# Designing an antibody Fv against ribosomal protein bS18

The target is small ribosomal subunit protein bS18 from Streptomycetaceae.

Target sequence, whose residues carry no prefix: MPRKPDTKTGRKPDRKTGRSPAKDRANPLDRAGVEYIDYKDTDLLRKFLSDRGKIRSRRVTRVTAQQQRRLSRAIKNAREMALLPYGSR

Starting Fv, with heavy (H:) and light (L:) chains each numbered sequentially: VH: QVQLQQSGPELVRPGVSVKISCKGSGYTFTSGTLHWVKQSHAESLEWIGVIAPKKPVSNYNQKFKDKATMTVDISSSTAYLELARLTSEDSAIYYCARYNPKLSAFDYWGQGTLVTVSS VL: DIVMTQTPKFLLVSAGDKVTITCKASQSVNIFLTWYQQKPGQSPKLLIYYASTRYAGVPDRFTGSGYGTDFTFTISTVQAEDLAVYFCQQNNRLPFTFGGGTKVEIK

Predicted structure:
């Protein structure tokens, strides 16, 4: 859990300028500024795998369809080099 | 029937190199990866590295980066492990093993190649 | 590197006994833990992958369980032909690493 946590409690409203940070974090790749998905960056790629190694669906990942295709290709490449495990059942 | 047939035992003097082979049959050699494992004694297994024959691309355990070189010859479906500047600590049985991606495990192993470095 | 700590190192048992071997990873390997059997003079053979799935042809007496860092391998009713060294191995991250092995002998 980063101290970049779910910062919504609070709170607060306030602020001036009616910003809604919770919506700004809906797409984790856009929020992190990731434009290129490198198959060697297994720390990034593992965020999009379940504990059983399956690629998480777009409903969970909340990335665009294009980003999901790029993630899938990068994960496939990493698996072929044994950098990531293959998914099980 | 998948088989991995390794070259025979090597008895060598310190300081030289040895090159051992692993011939795969019964499967498409370029469809996956081949790994090398060192067994120094009955209870010590160490992963040396992986080679993907098709590109080829390899990844080494850092411990073996300056000791081991993996190559392949696709035309003969044979992988090679070369061990440089041998010392007595390199005396071991060396295995090649096929990685099965559906199982995420080594499902077939070669019979092993004993390398003995005499003093 | 992920250190795999395997215990016990040695077991002397009678035929029919239950054998239990544990394997502890220094960091989570999720389900990516494999068990191998190596009989004297032979290469390792795959017994269990994904922590608990038996490989084809492996008898029911061999079972595995666990998740994350703590894994258990069991032979429910050991037989004479089970004399071997047993290894766990994580395959979650390179370099792949093995436990130190457990030698099982039958009286």
């Amino acid at each position: 859990m980063p101290r970049k946590p779910d910062t919504k409690t609070g709170r607060k409203p306030d602020r001036k300028t009616g910003r809604s940070p919770a919506k700004d974090r809906a797409n984790p790749l856009d929020r992190a500024g990731v434009e290129y998905i490198d198959y060697k960056d297994t720390d990034l790629l593992r965020k999009f795998l379940s504990d059983r190694g399956k690629i998480r669906s777009r409903r969970v990942t909340r990335v665009t369809a294009q980003q999901q295709r790029r993630l899938s290709r990068a994960i496939k490449n990493a698996r072929e080099m044994a950098l990531l495990p293959y998914g099980s059942r | 029937q998948v088989q991995l047939q390794q070259s025979g035992p090597e008895l060598v003097r310190p300081g030289v190199s040895v090159k051992i082979s692993c011939k795969g049959s019964g499967y498409t050699f370029t469809s996956g990866t081949l790994h090398w494992v060192k067994q120094s004694h009955a209870e010590s297994l160490e992963w040396i590295g992986v080679i993907a024959p098709k590109k080829p691309v390899s990844n080494y355990n850092q411990k073996f980066k300056d000791k081991a070189t993996m190559t392949v010859d696709i035309s003969s479906s044979t992988a090679y492990l070369e061990l440089a500047r041998l010392t007595s600590e390199d005396s071991a049985i060396y295995y090649c093993a096929r990685y099965n991606p559906k199982l995420s495990a080594f499902d077939y192993w070669g019979q092993g190649t004993l390398v003995t470095v005499s003093s | 590197d992920i250190v795999m700590t395997q215990t016990p190192k040695f077991l002397l048992v009678s035929a029919g006994d239950k054998v239990t071997i544990t394997c502890k990873a220094s960091q989570s390997v999720n389900i990516f833990l494999t068990w191998y059997q190596q009989k004297p003079g032979q290469s390792p053979k795959l017994l269990i992958y994904y922590a608990s799935t038996r490989y084809a042809g492996v008898p029911d007496r061999f079972t595995g369980s666990g998740y994350g860092t703590d894994f258990t391998f069991t032979i429910s009713t050991v037989q004479a032909e089970d004399l071997a060294v047993y290894f766990c191995q994580q395959n979650n991250r390179l370099p792949f690493t093995f436990g130190g092995g457990t030698k099982v002998e039958i009286k």

Every structure and verdict here comes from computation, not from measured binding.

## The light-chain loops

Problem: Round 1 makes L:R93S in CDR-L3. L:Arg93 forms a salt bridge with Asp43 and rests against Arg46, despite their like charges. If this were the only difference from the starting design, would predicted binding remain the same?

Solution: No, it would decrease. The variant finds no reliable pose. Serine removes the like-charge pairing, but the lost salt bridge and reach probably matter more.

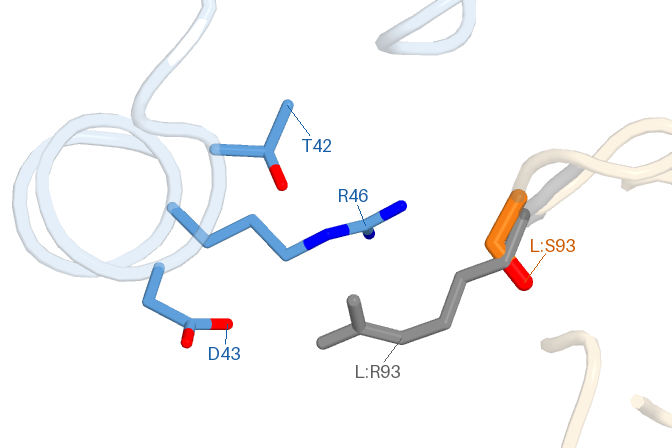
L:R93S beside Asp43 and Arg46, with the old side chain gray, the new one orange and target residues blue. Each close-up shows one of several predicted models, with close polar atoms joined by dashes; the text counts only contacts that most of the models share.

Problem: The start remains the running best, and round 2 adds L:F32Y and L:Y50D. L:Phe32 lies against Arg52, Gly53 and Pro85, while L:Tyr50 touches Ser88. Is this variant predicted to bind better, worse or the same?

Solution: Worse, and its placement is uncertain. Burying a new hydroxyl or trading a ring for a short acid could each be costly.

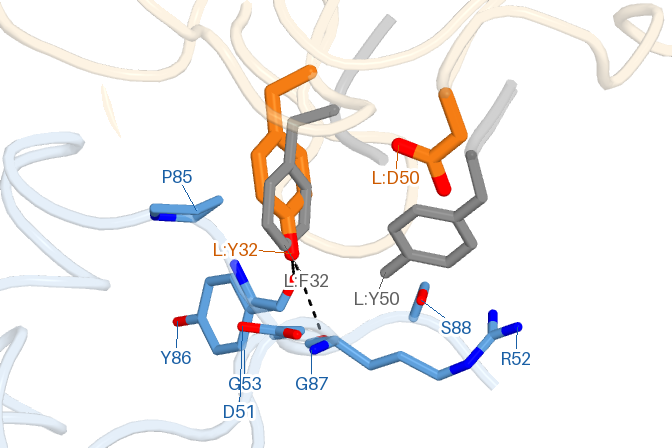
L:F32Y and L:Y50D with Arg52, Gly53, Pro85 and Ser88.

Problem: Round 3 pairs H:Y99R, at a CDR-H3 position without steady target contact, with L:F32V, replacing the ring beside Arg52 and Pro85. How would they change the modelled interaction?

Solution: They would weaken it. No dependable pose emerges. Valine may be too small to span those neighbours, though neither mutation is tested alone.

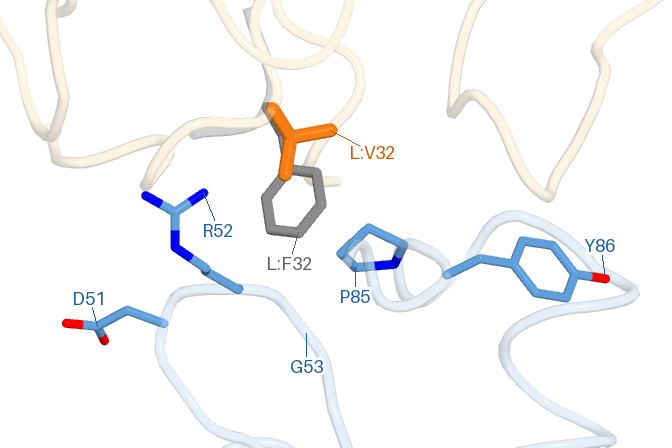
L:F32V near Arg52 and Pro85, with the variant laid onto the earlier pose.

Problem: Round 4 replaces the same ring through L:F32P and adds L:S52K, where serine has no lasting target contact. Does predicted affinity improve?

Solution: No, it drops, and the model cannot settle on a pose. Proline removes the aromatic surface and constrains the loop, while lysine brings positive charge toward an already basic target. Either could contribute.

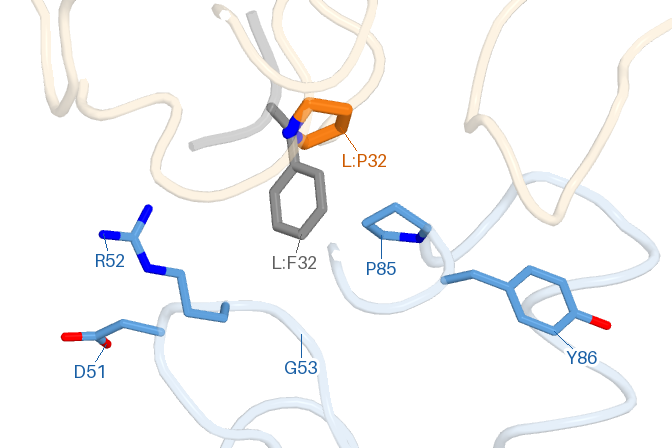
L:F32P with Arg52, Gly53 and Pro85.

Problem: Round 5 tries L:R93F alone, replacing the arginine that meets Asp43 and Arg46. How would it change the binder's predicted engagement?

Solution: It weakens engagement, leaving no trustworthy pose. Since small serine and bulky phenylalanine both lose, size alone is unlikely to be what arginine supplies.

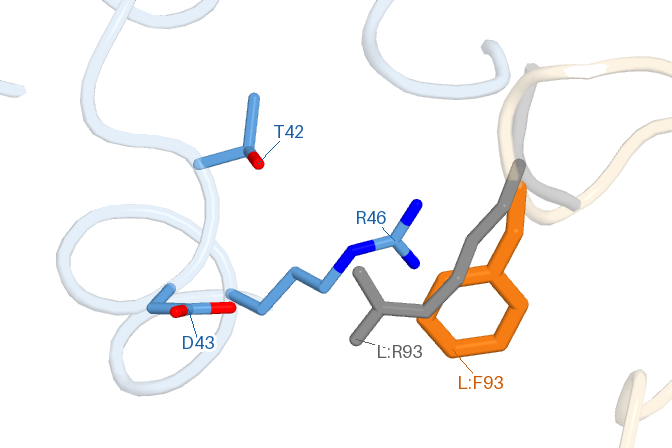
L:R93F beside Asp43 and Arg46.

Problem: Round 6 combines L:N30Q, where asparagine touches Asp51, with L:R93L at the salt bridge to Asp43. With only these differences from the running best, would predicted binding hold steady?

Solution: No, it would decrease, again without a clear pose. This fits a preference for positive charge at L:93, although the longer amide at L:30 may share the blame.

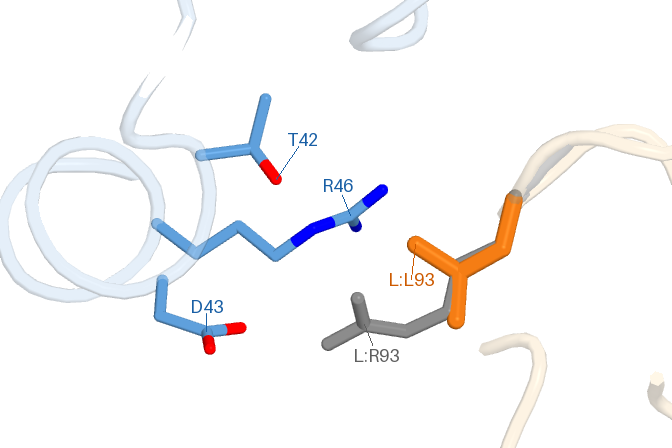
L:R93L near Asp43 and Arg46, with the variant laid onto the earlier pose.

Problem: Round 7 makes L:N30D, next to Asp51, and L:F96Y, where phenylalanine only grazes Ala82. Is the variant predicted to be better, worse or the same as the running best?

Solution: Worse. Its pose is unresolved. An acid beside Asp51 plausibly causes repulsion, but the added hydroxyl's effect cannot be separated out.

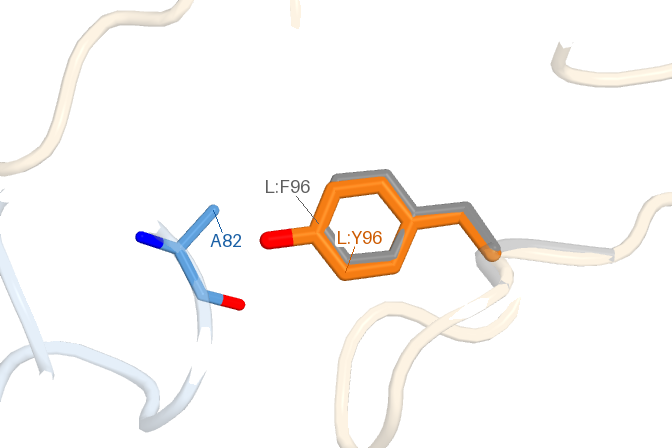
L:F96Y near Ala82, with the variant laid onto the earlier pose.

## CDR-H3 and the target's tail

Problem: Round 8 makes H:Y99R and H:P101K. H:Tyr99 has no steady target contact, and H:Pro101 rests on Tyr86. How would the pair change the modelled interaction?

Solution: It would strengthen it, and this becomes the running best. H:Arg99 reaches Ala82, while H:Lys101 keeps the Tyr86 contact. Long, flexible side chains may fit the tail better, though the credit cannot be divided. Arginine's presence here also points toward L:F32V as the likelier problem in round 3.

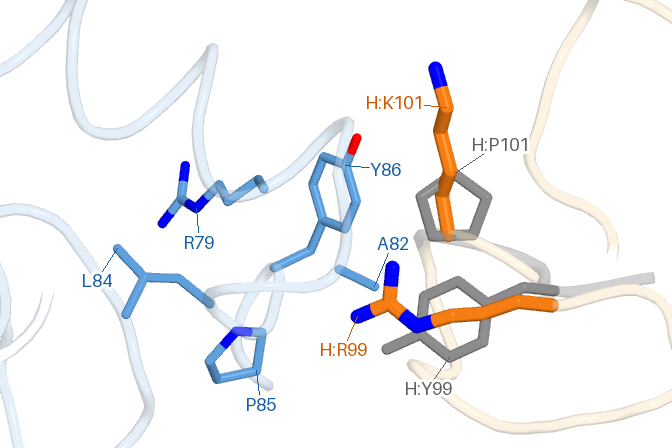
H:Y99R and H:P101K with Ala82, Pro85 and Tyr86.

Problem: Round 9 adds H:S104D. The serine hydrogen-bonds to the backbone of Tyr86. Does aspartate improve predicted affinity?

Solution: Yes, it improves, and the mutation is carried forward. H:Asp104 sits against Pro85 and Tyr86 and hydrogen-bonds to the backbones of both Tyr86 and Gly87. A short carboxylate is well suited to accepting bonds from backbone amides, which likely steadies the tail.

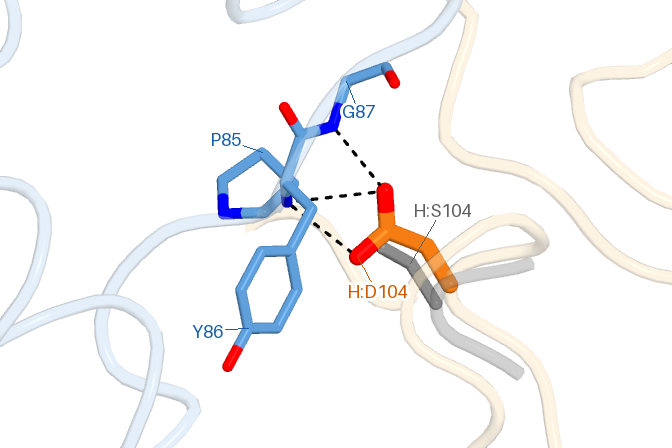
H:S104D with Pro85, Tyr86 and Gly87.

## Both chains around the tail

Problem: Round 10 introduces H:T33D, where threonine brushes Glu80, and L:F32D, where the ring now touches Arg52, Gly53, Pro85 and Gly87. How would predicted engagement change?

Solution: It weakens sharply, with no credible pose. One acid lands near Glu80 and the other removes a broad packing surface, so both are suspects.

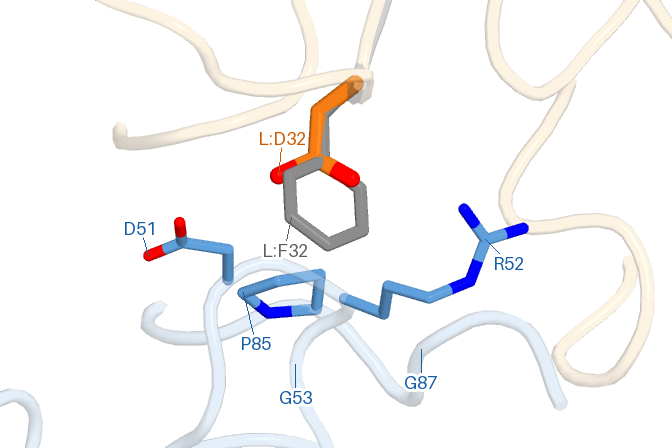
L:F32D near Arg52, Pro85 and Gly87, with the variant laid onto the earlier pose.

Problem: Round 11 makes H:S58D, at a position lacking steady target contact, and L:F32Y, at the ring between Arg52 and Pro85. Would predicted binding match the running best?

Solution: No, it would decrease. H:Asp58 stays off the target. L:Tyr32 keeps Pro85 and Gly87 but loses Arg52 and Gly53. L:Ile31 also leaves Arg52, and L:Tyr67 loses its hydrogen bond to Asp51. The hydroxyl may displace this target loop, although H:S58D could also contribute.

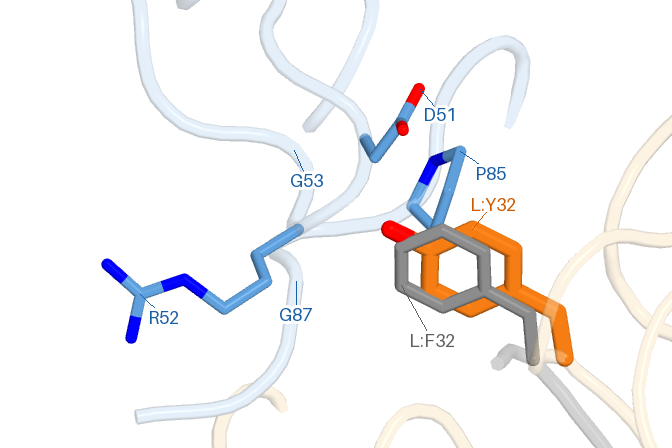
L:F32Y with Asp51, Arg52, Gly53, Pro85 and Gly87.

Problem: Round 12 tries H:K101P and H:D104N. Both current residues touch Tyr86, and the aspartate also meets Pro85 and bonds to the Tyr86 and Gly87 backbone. Is predicted binding better, worse or the same?

Solution: Worse. H:Pro101 still touches Tyr86, and H:Arg99 now joins it. H:Asn104 keeps its packing and the Tyr86 bond but loses the Gly87 bond, while L:Phe32 and L:Tyr50 also release Gly87. A neutral amide may hold the tail less well, but the proline is a second possible cause.

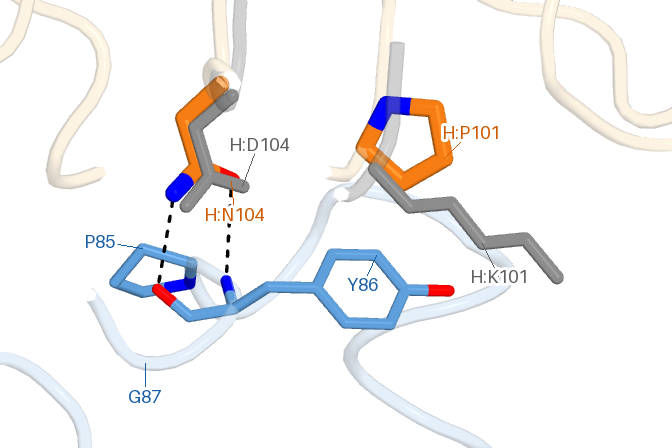
H:D104N and H:K101P with Pro85, Tyr86 and Gly87.

Problem: Round 13 makes H:N59V and H:R99Q. The asparagine hydrogen-bonds to the Met81 backbone, and the arginine lightly touches Arg79, Ala82, Leu84 and Pro85. How would the modelled interaction change?

Solution: It likely wouldn't, and the running best stays. H:Val59 only skims Met81, and H:Gln99 only skims Ala82. The contacts do not explain why losing a hydrogen bond costs so little.

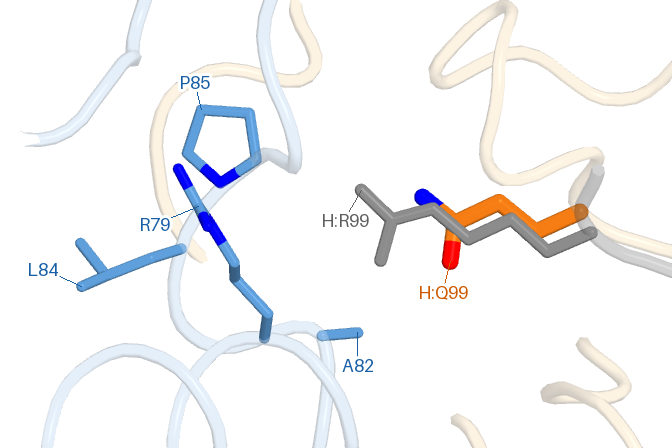
H:R99Q with Arg79, Ala82, Leu84 and Pro85.

Problem: Round 14 tests H:D104A alone, replacing the side chain that grips Pro85, Tyr86 and Gly87. Does predicted affinity improve?

Solution: No, it drops steeply, and the pose becomes uncertain. Alanine's side chain cannot hydrogen-bond, which suggests that the polar grip on the backbone anchors this interface.

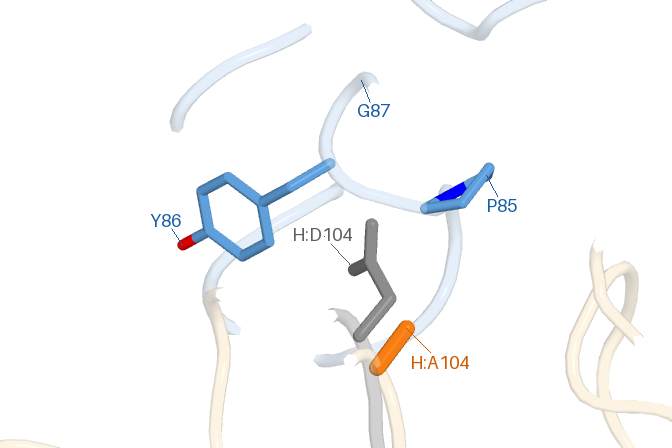
H:D104A with Pro85, Tyr86 and Gly87.

Problem: Round 15 pairs H:S58D, again without a steady target contact to replace, with L:Y50V. L:Tyr50 now hydrogen-bonds to the Gly87 backbone and lies along Gly87 and Ser88. How would predicted engagement change?

Solution: It weakens. Neither new residue holds a target contact. Valine lacks tyrosine's reach and hydroxyl, a likely cause, though H:S58D is never tested alone.

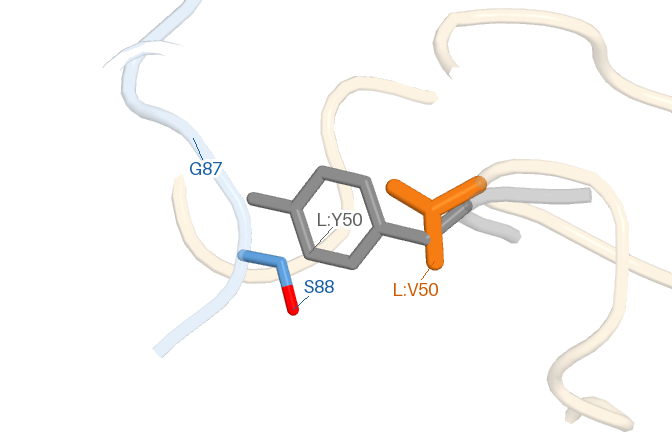
L:Y50V with Gly87 and Ser88.

## Across CDR-H2, CDR-H3 and the light chain

Problem: Round 16 makes H:V57K, where valine rests on Met81, and L:N30K, where asparagine now just brushes Asp51. With only these differences, would predicted binding remain the same?

Solution: No, it would increase, and both mutations enter the running best. H:Lys57 keeps Met81 and adds a hydrogen bond to Tyr39, while L:Lys30 still only brushes Asp51. H:Thr33 and H:Ala52 settle against Glu80, and H:Val50 against Met81, though L:Phe32 loses Gly53 and Gly87. Lysine's long stem and polar tip seem to suit H:57, but neither mutation is isolated.

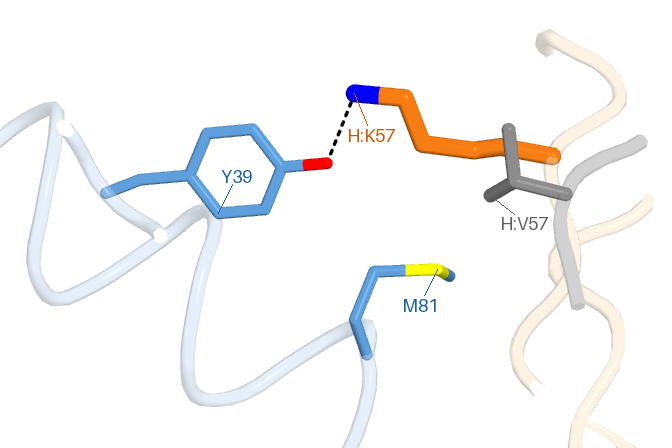
H:V57K with Tyr39 and Met81.

Problem: Round 17 tries H:D104L. In the running best, the aspartate contacts Pro85 and Tyr86 and bonds to the Tyr86 backbone. Is leucine predicted to be better, worse or the same?

Solution: Much worse. H:Leu104 meets Leu84 and Pro85, and the pose shifts. H:Thr33 moves to Met81, H:Arg99 bonds to the Ala82 backbone, and L:Phe32 reaches Arg46. However, H:Thr33 and H:Ala52 lose Glu80, and H:Asn59 loses its Met81 bond. Hydrophobic packing apparently cannot replace the polar anchor.

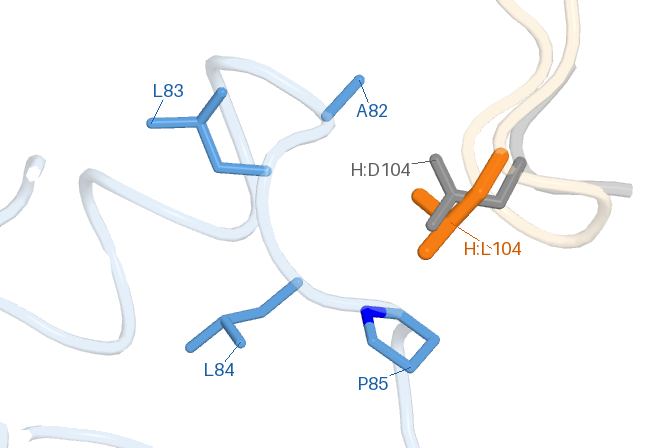
H:D104L with Leu84 and Pro85, with the old binder laid onto the new pose.

Problem: Round 18 combines H:D104A, at the contact with Pro85 and Tyr86, with L:N92D. L:Asn92 hydrogen-bonds to Arg46 through both backbone and side chain. How would the modelled interaction change?

Solution: It would weaken greatly. L:Asp92 keeps the backbone bond and forms a salt bridge with Arg46, but H:Ala104 loses the target and L:Tyr50 no longer packs against Gly87. Given round 14, alanine is the probable cause, and the salt bridge does not compensate.

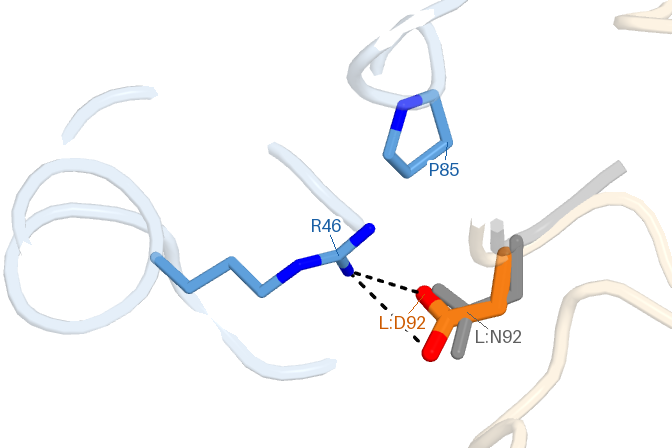
L:N92D with Arg46 and Pro85.

## What bS18 asks of a binder

The overall best is the round 16 design, carrying H:V57K, H:Y99R, H:P101K, H:S104D and L:N30K. It has a confidently modelled interface and is predicted to bind far better than the start.

Final sequence: VH: QVQLQQSGPELVRPGVSVKISCKGSGYTFTSGTLHWVKQSHAESLEWIGVIAPKKPKSNYNQKFKDKATMTVDISSSTAYLELARLTSEDSAIYYCARRNKKLDAFDYWGQGTLVTVSS VL: DIVMTQTPKFLLVSAGDKVTITCKASQSVKIFLTWYQQKPGQSPKLLIYYASTRYAGVPDRFTGSGYGTDFTFTISTVQAEDLAVYFCQQNNRLPFTFGGGTKVEIK

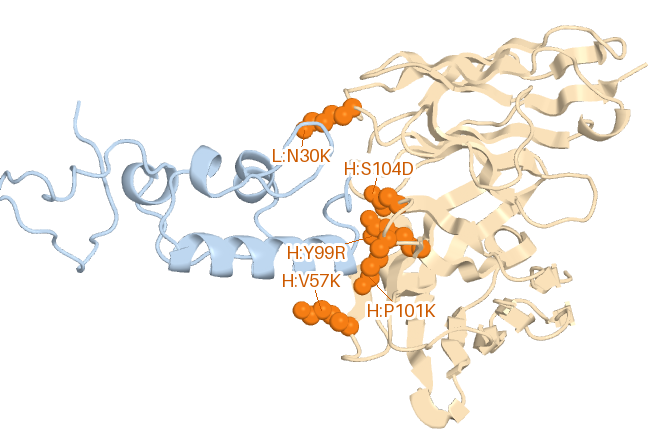
The final complex, with the target pale blue, the binder pale orange and side chains that differ from the start as orange spheres.

Most clearly, the predictions favor a short hydrogen-bond acceptor at H:104, with aspartate the best of those tried, holding the backbone at Tyr86. They also favor keeping the aromatic rings of L:Phe32, against Arg52 and Pro85, and L:Tyr50, along Gly87 and Ser88, although these were only ever changed alongside other mutations.

Around Tyr39, Glu80 and Met81, the favored design uses long, basic side chains: H:Lys57 bonds to Tyr39, and H:Lys55 forms a salt bridge with Glu80. H:Arg99 and H:Lys101 flank Tyr86, though H:99 and H:59 tolerate a joint substitution. Near Arg46, L:Asn92 supplies hydrogen bonds and arginine is preferred at L:93, even though its Asp43 salt bridge is absent from the final model.

The predictions argue against nonpolar residues at H:104, uncharged replacements at L:93 and loss of the light-chain rings. More tentatively, they discourage acids facing Asp51 or Glu80.